Engineer: The target is a bacterial LSM domain protein: MSKQLWNYLRSRVQVVTSDGKVIKGFVTDFIDEMDNDEQDEITILIDNPSPDEPTEISLFESEIISIKAIS

The starting design is a 93-residue minibinder: DEDPDRWRFKVYVEKDGRYYLVRIVLDKNGNVVKLRAYRVPSKNAYNPEYIPLVNGASYYESNGFIREAVEIARRAYARYPSYRGQFIRVRLQ

The two are predicted to dock like this:
Amino acid sequence: MSKQLWNYLRSRVQVVTSDGKVIKGFVTDFIDEMDNDEQDEITILIDNPSPDEPTEISLFESEIISIKAIS
Amino acid sequence: DEDPDRWRFKVYVEKDGRYYLVRIVLDKNGNVVKLRAYRVPSKNAYNPEYIPLVNGASYYESNGFIREAVEIARRAYARYPSYRGQFIRVRLQ
């Protein structure tokens, strides 16, 4: 069952990734699987990124263990 | 399982007052295995409004901003290899 990632567009979220990262940030973009020929995908602007983190990342639905809106 | 061998990059390019998005997929050796480029019709345009410039996984070597976007993606891969998808914003000359 899809996580319905389009619902998080322009929302602040916390995401747990399949490789164990915990990421907080704003979802700045959503791409439907039909549009990218792969999977539903979101782009996240990371809150206060460390020097070892990029400022923005993208995640496929399969790379997300959990996602929730936060304030 | 081809997912473990792929790193994805979106390079948002501003050049000469115009906006572009270049989607690049690299393999583990930094080879381009998929490339698509779009004109972004306005600064706040979202994905369905983008206008395709390049079809398929190939890229056009004679187009300087696309070549530069690929080089930016390769540097981002080298810097943050544990991130399978990155978005990078740049302004080019």
């Amino acid at each position: 069952m899809s996580k319905q990632l389009w619902n998080y567009l322009r929302s602040r979220v916390q995401v747990v990734t399949s490789d164990g990262k915990v990421i907080k940030g704003f979802v700045t973009d959503f791409i439907d699987e039909m549009d990218n020929d792969e999977q539903d995908e979101i782009t996240i602007l990371i809150d206060n990124p460390s020097p070892d983190e990029p400022t923005e990342i993208s995640l496929f639905e399969s790379e997300i263990i959990s996602i929730k809106a936060i304030s | 399982d081809e997912d473990p061998d792929r790193w994805r990059f979106k390079v948002y390019v501003e050049k000469d007052g115009r906006y572009y998005l270049v989607r690049i997929v690299l393999d583990k050796n930094g080879n381009v295995v998929k490339l698509r480029a779009y004109r972004v019709p306005s600064k706040n345009a979202y994905n369905p409004e983008y206008i395709p410039l390049v079809n398929g996984a190939s890229y056009y070597e004679s187009n300087g901003f696309i070549r530069e976007a690929v080089e930016i993606a390769r540097r981002a891969y080298a810097r943050y290899p544990s991130y399978r998808g990155q978005f990078i914003r740049v302004r080019l000359q």

Where does it sit on the target?

Analyst: Across several strands and the neighbouring loops and helices, on a surface rich in acidic residues. The binder's fifth strand pairs backbone to backbone with the target strand carrying E56 and S58. Every structure and outcome here is computed, and none is measured. Each step is compared with the parent sequence, the best design up to that point.

Engineer: The first step is G85R. Binder G85, in the fifth strand, hydrogen-bonds through its backbone to that of target S58. Is this a predicted gain or loss for binding?

Analyst: Seemingly a large loss. The variant has no reliable bound arrangement. Arginine keeps the same backbone bonding groups, so the likely difficulty is fitting a side chain here.

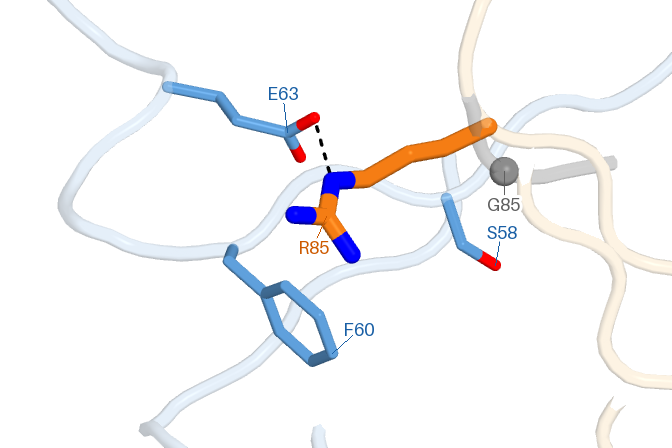
G85R near target S58, F60 and E63, with the old residue gray, the new one orange and target residues blue. Dashes in these pictures mark polar contacts in a single prediction; the discussion ignores those that don't recur across predictions.

Engineer: Next come Y80R and R89H. Binder Y80 rests on the target loop at D52, E53 and P54 and hydrogen-bonds to the E53 backbone. Binder R89 forms a salt bridge with target E56. Might this variant bind more poorly?

Analyst: Yes, much poorer binding is expected, and its placement is uncertain. It gives up both an aromatic ring and a favourable charge pair, and either could be responsible.

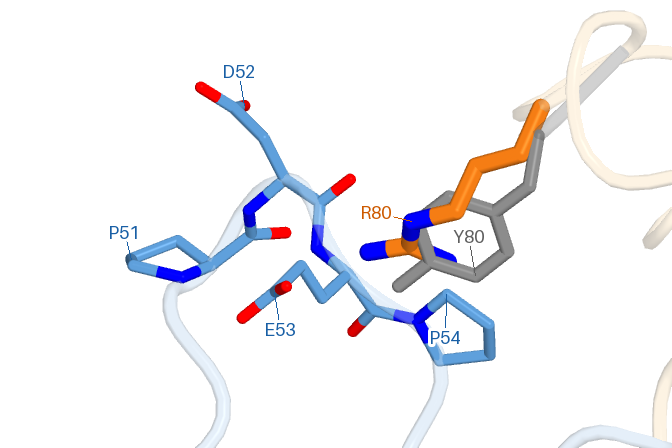
Y80R overlaid on the parent's pose, beside target P51, D52, E53 and P54.

Engineer: Binder R8, in the first strand, forms salt bridges with target E41 and E63, bonds to the target's S58 backbone and lies against its F60. Binder Q86 touches target P54. Evaluate R8P with Q86N: better binder, worse binder, or equivalent?

Analyst: A far worse binder, by prediction, with no dependable pose. Proline removes the charge and tends to disrupt strands, though its effect cannot be separated from that of Q86N.

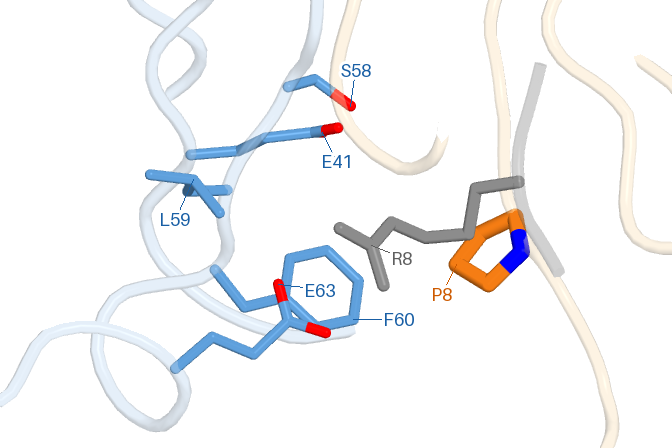
R8P overlaid on the parent's pose, near target E41, S58, F60 and E63.

Engineer: R8F with Y80E replaces that same arginine and the tyrosine on the target's D52 to P54 loop. What is the predicted effect on binding?

Analyst: Strongly negative. No clear complex emerges. Phenylalanine cannot form salt bridges, and glutamate brings negative charge to an acidic loop, so both mutations are plausible causes.

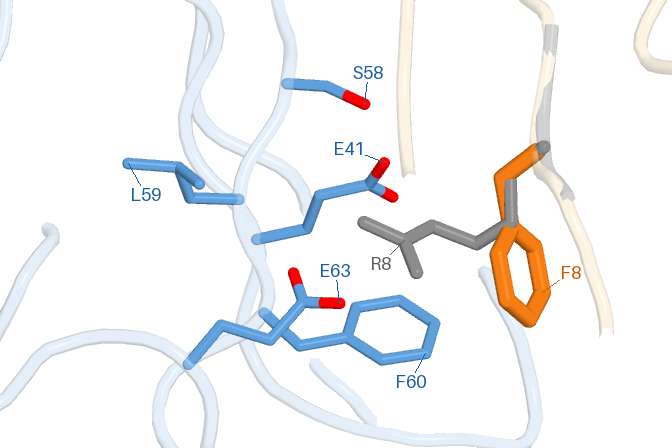
R8F overlaid on the parent's pose, near target E41, S58, F60 and E63.

Engineer: R8K alone keeps a positive charge at the position facing target E41 and E63. Describe the expected consequence for binding.

Analyst: A steep decline, again without a trustworthy pose. Charge alone appears insufficient. Arginine's broad, flat tip can bond in several directions at once, which lysine probably cannot reproduce here.

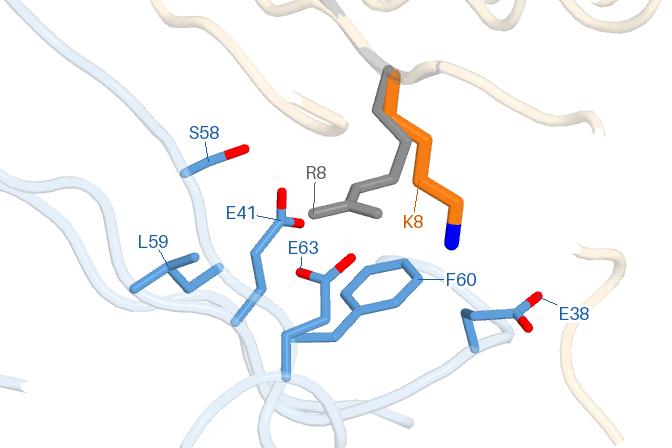
R8K overlaid on the parent's pose, near target E38, E41, S58, F60 and E63.

Engineer: Now N63Y with G85S. Binder N63 is in a loop with no consistent target contact, while binder G85 pairs with target S58. Is the target predicted to be bound less tightly?

Analyst: Yes, far less tightly, and the binder cannot be placed with confidence. Even serine may be too much at position 85, which would agree with G85R, but N63Y could also contribute.

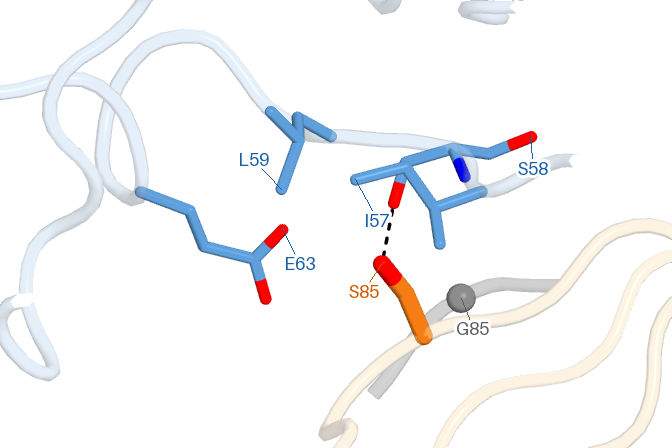
G85S beside target I57, S58, L59 and E63.

Engineer: E2P changes a loop residue near the binder's N terminus that has no lasting contact with the target. Do the predictions suggest a gain or a loss?

Analyst: A gain. Binder P2 settles against target E63. Removing a negative charge near an acidic surface may help, as may stiffening the chain's end. E2P joins the parent sequence.

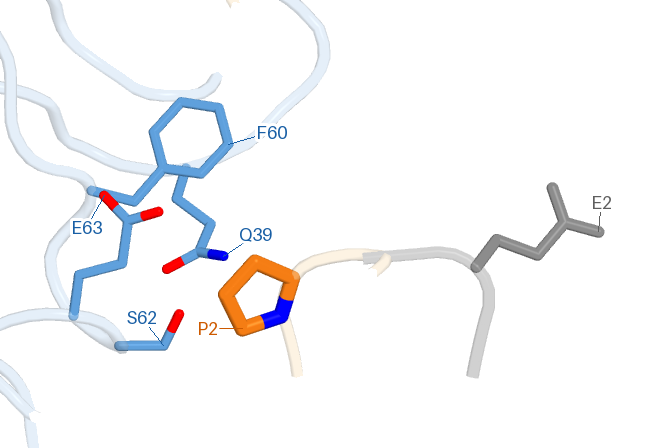
E2P near target Q39, F60, S62 and E63, with the earlier binder overlaid on the new pose.

Engineer: This step makes Y80E alone, replacing the ring that lies on target D52, E53 and P54. Should we expect poorer binding?

Analyst: Yes, much poorer binding is expected, with no well-defined complex. Glutamate probably loses the packing on proline and is repelled by the loop's acids. It is damaging even without R8F.

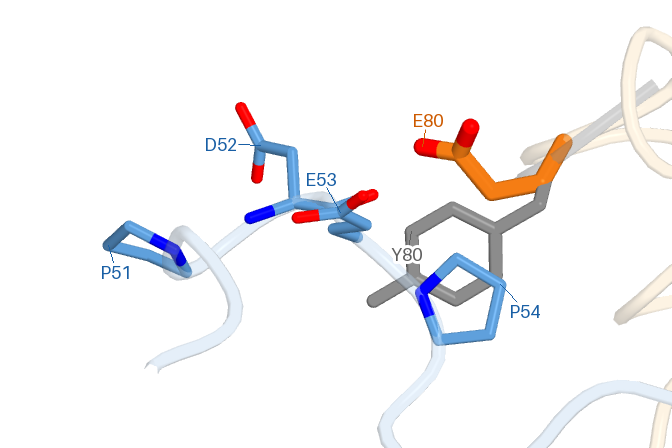
Y80E beside target P51, D52, E53 and P54.

Engineer: Binder F87, in the fifth strand, touches target T43 and E56 and pairs with the E56 backbone. Is F87V better, worse or equivalent?

Analyst: A better binder, as modelled. V87 keeps those contacts and adds target I57. Binder R8 gains a hydrogen bond to target S58, while binder K34 and Q86 lose contact with target E38 and P54, respectively. Valine is branched near the backbone and favours strands, which may let the paired strands fit more closely. F87V is carried forward.

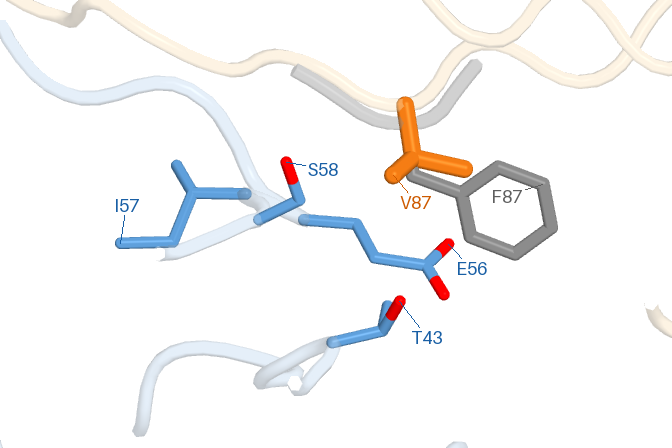
F87V against target T43, E56, I57 and S58.

Engineer: Y80L and Y83I change the same binder loop. Y80 covers target D52 to P54 and bonds to the E53 backbone, and Y83 touches target K21, E53, P54 and I57. What is the computed effect on binding?

Analyst: Strongly negative. Each replacement touches only target P54. Binder K34 gains a bond to target N36, but other contacts go, including the bond from binder S82 to target K21. The smaller aliphatic side chains probably cannot cover what the rings do, though the loss cannot be assigned to either alone.

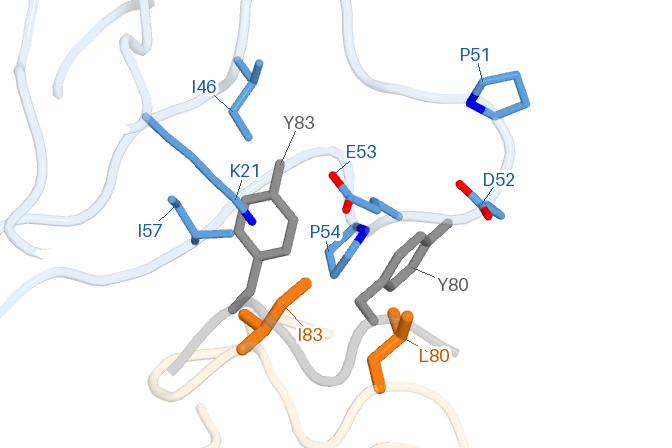
Y80L and Y83I near target K21, D52, E53, P54 and I57.

Engineer: K15Y is in the binder's first strand and I66L in its second helix. Neither original residue keeps contact with the target. Give the predicted binding consequence.

Analyst: None. The variant comes out about level, probably because the new residues also stay off the interface. Neither mutation is kept.

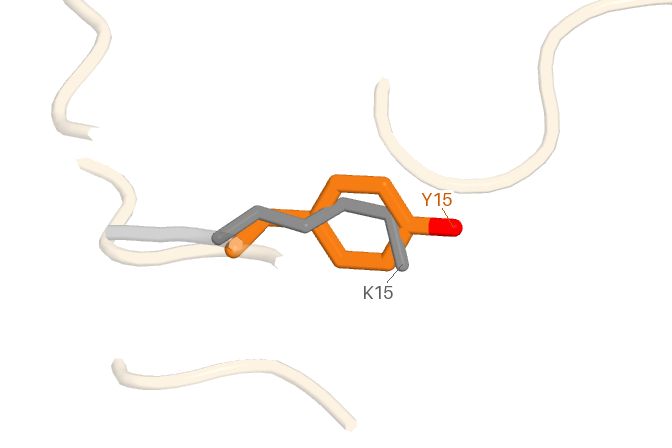
K15Y, with no target residue close enough to draw.

Engineer: In the current parent sequence, binder R8 bonds to target S58, lies on F60 and pairs with E63. Is the target expected to be held less tightly after R8V?

Analyst: Yes, less tightly. Of those partners V8 keeps only target F60, while binder Y46 picks up target R10. The missing polar bonds are the likely cost. The drop is milder than for R8K, but the parents differ, so this does not rank valine above lysine.

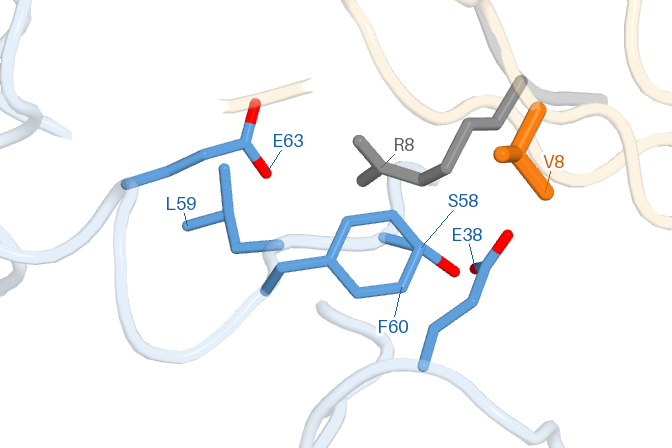
R8V near target E38, S58, F60 and E63.

Engineer: Next are K10L and Y50R. Binder K10, in the first strand, now touches target I31, forms a salt bridge with E41 and hydrogen-bonds to T43. Binder Y50, in a loop, has no regular partner. Is the prediction a gain or a loss?

Analyst: Seemingly a gain. Binder L10 stays on target I31, and binder R50 forms a salt bridge with target D29. Binder Y12 also engages D29 as binder Y46 leaves it, and binder R8 pairs with target E41, although binder S82 loses its bond to target K21. The acids may be better served this way, with leucine matching the nonpolar I31. Neither mutation can take sole credit, and both enter the parent sequence.

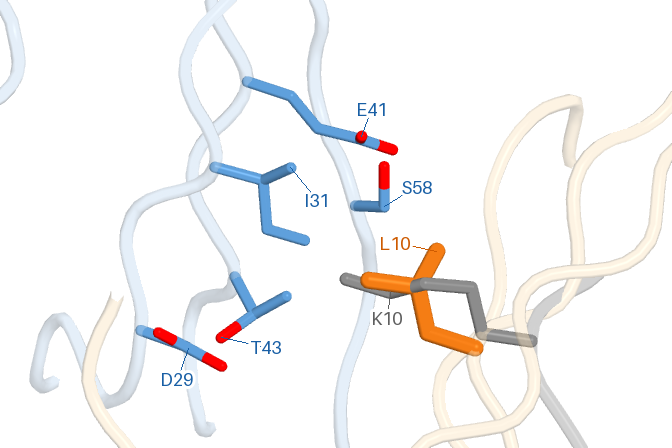
K10L near target D29, I31, E41, T43 and S58.

Engineer: Binder K34, in the third strand, forms a salt bridge with target E38 in this parent. Might K34H bind more poorly?

Analyst: Yes, far poorer binding is expected. H34 finds no stable partner. Binder R8 also loses target E41 and the S58 backbone, and binder P2 leaves target F60. Histidine is shorter and mostly neutral, so it probably cannot hold E38. That may not explain the size of the drop, since F87V loses the same bridge and still improves.

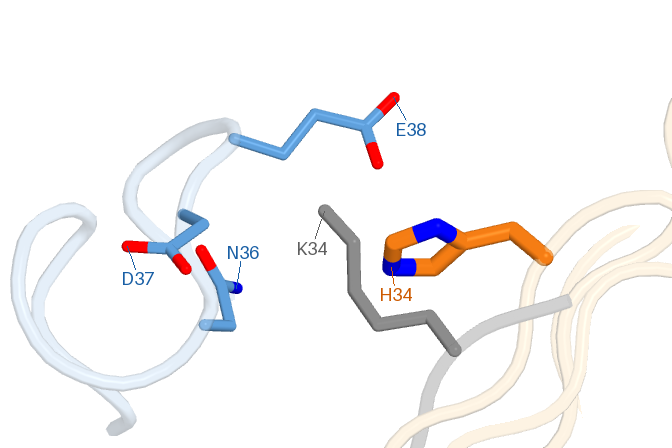
K34H near target N36, D37 and E38.

Engineer: Binder A45, in a loop, only grazes target T28 and D29. Evaluate A45L: better, worse or equivalent?

Analyst: About equivalent in predicted binding. L45 just brushes target D29. Binder S82 regains its bond to target K21, while some packing on target D29, I31 and N36 is lost. The larger side chain seems to find little to grip at this edge, and it is not kept.

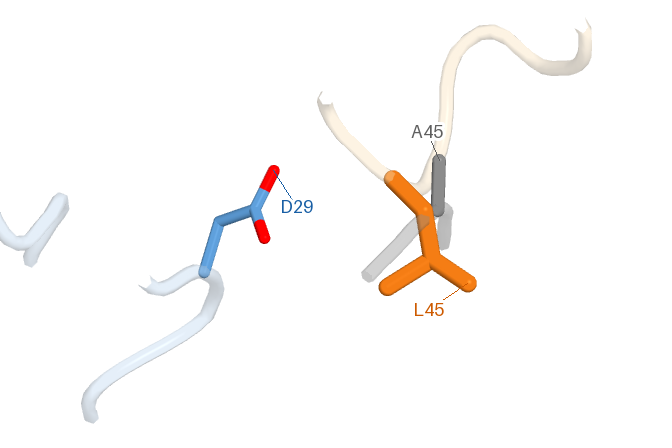
A45L beside target D29.

Engineer: G85H puts a ring where the binder's glycine pairs with the target S58 backbone. What is the predicted effect on binding?

Analyst: Strongly negative. H85 hydrogen-bonds to target S58 and E63 and touches F60, but the backbone pairing at this position is gone. Binder R8 loses target E41 and S58 and turns toward E38. Histidine probably crowds the space R8 uses, and its own contacts do not make up for that.

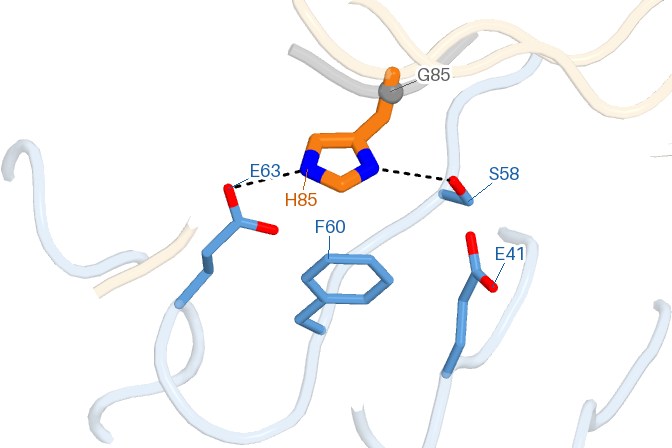
G85H among target E41, S58, F60 and E63.

Engineer: Which design is best overall?

Analyst: The one carrying E2P, K10L, Y50R and F87V. It is predicted to bind far better than the start, with a confidently modelled interface: DPDPDRWRFLVYVEKDGRYYLVRIVLDKNGNVVKLRAYRVPSKNAYNPERIPLVNGASYYESNGFIREAVEIARRAYARYPSYRGQVIRVRLQ

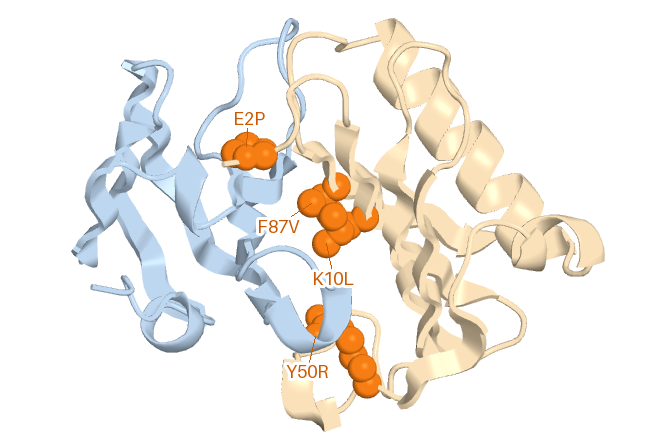
The whole final complex, with the target pale blue, the binder pale orange and side chains that differ from the start as orange spheres.

Engineer: What does this target want from a binder?

Analyst: The predictions favour a binder strand paired with target E56 and S58, with glycine at binder position 85 and valine rather than phenylalanine at 87. Beside it, they favour arginine at binder position 8, reaching target E41, S58, F60 and E63. Binder tyrosines 80 and 83 cover the region around target P54, though only position 80 is changed on its own.

Around that core, the favoured design meets acids with long, positive side chains: binder K34 at target E38, R36 at D37, R50 at D29 and R89 at E56. Of these, only K34 is tested alone. Proline is preferred to glutamate at binder position 2, and leucine at 10 is favoured together with R50.

The predictions argue against adding a side chain at binder position 85, replacing R8 even with lysine, putting histidine at 34, placing an acid at 80, or trading both loop tyrosines for smaller aliphatic residues. The mutations at binder positions 15, 45 and 66, at or beyond the edge of the site, make little difference to predicted binding.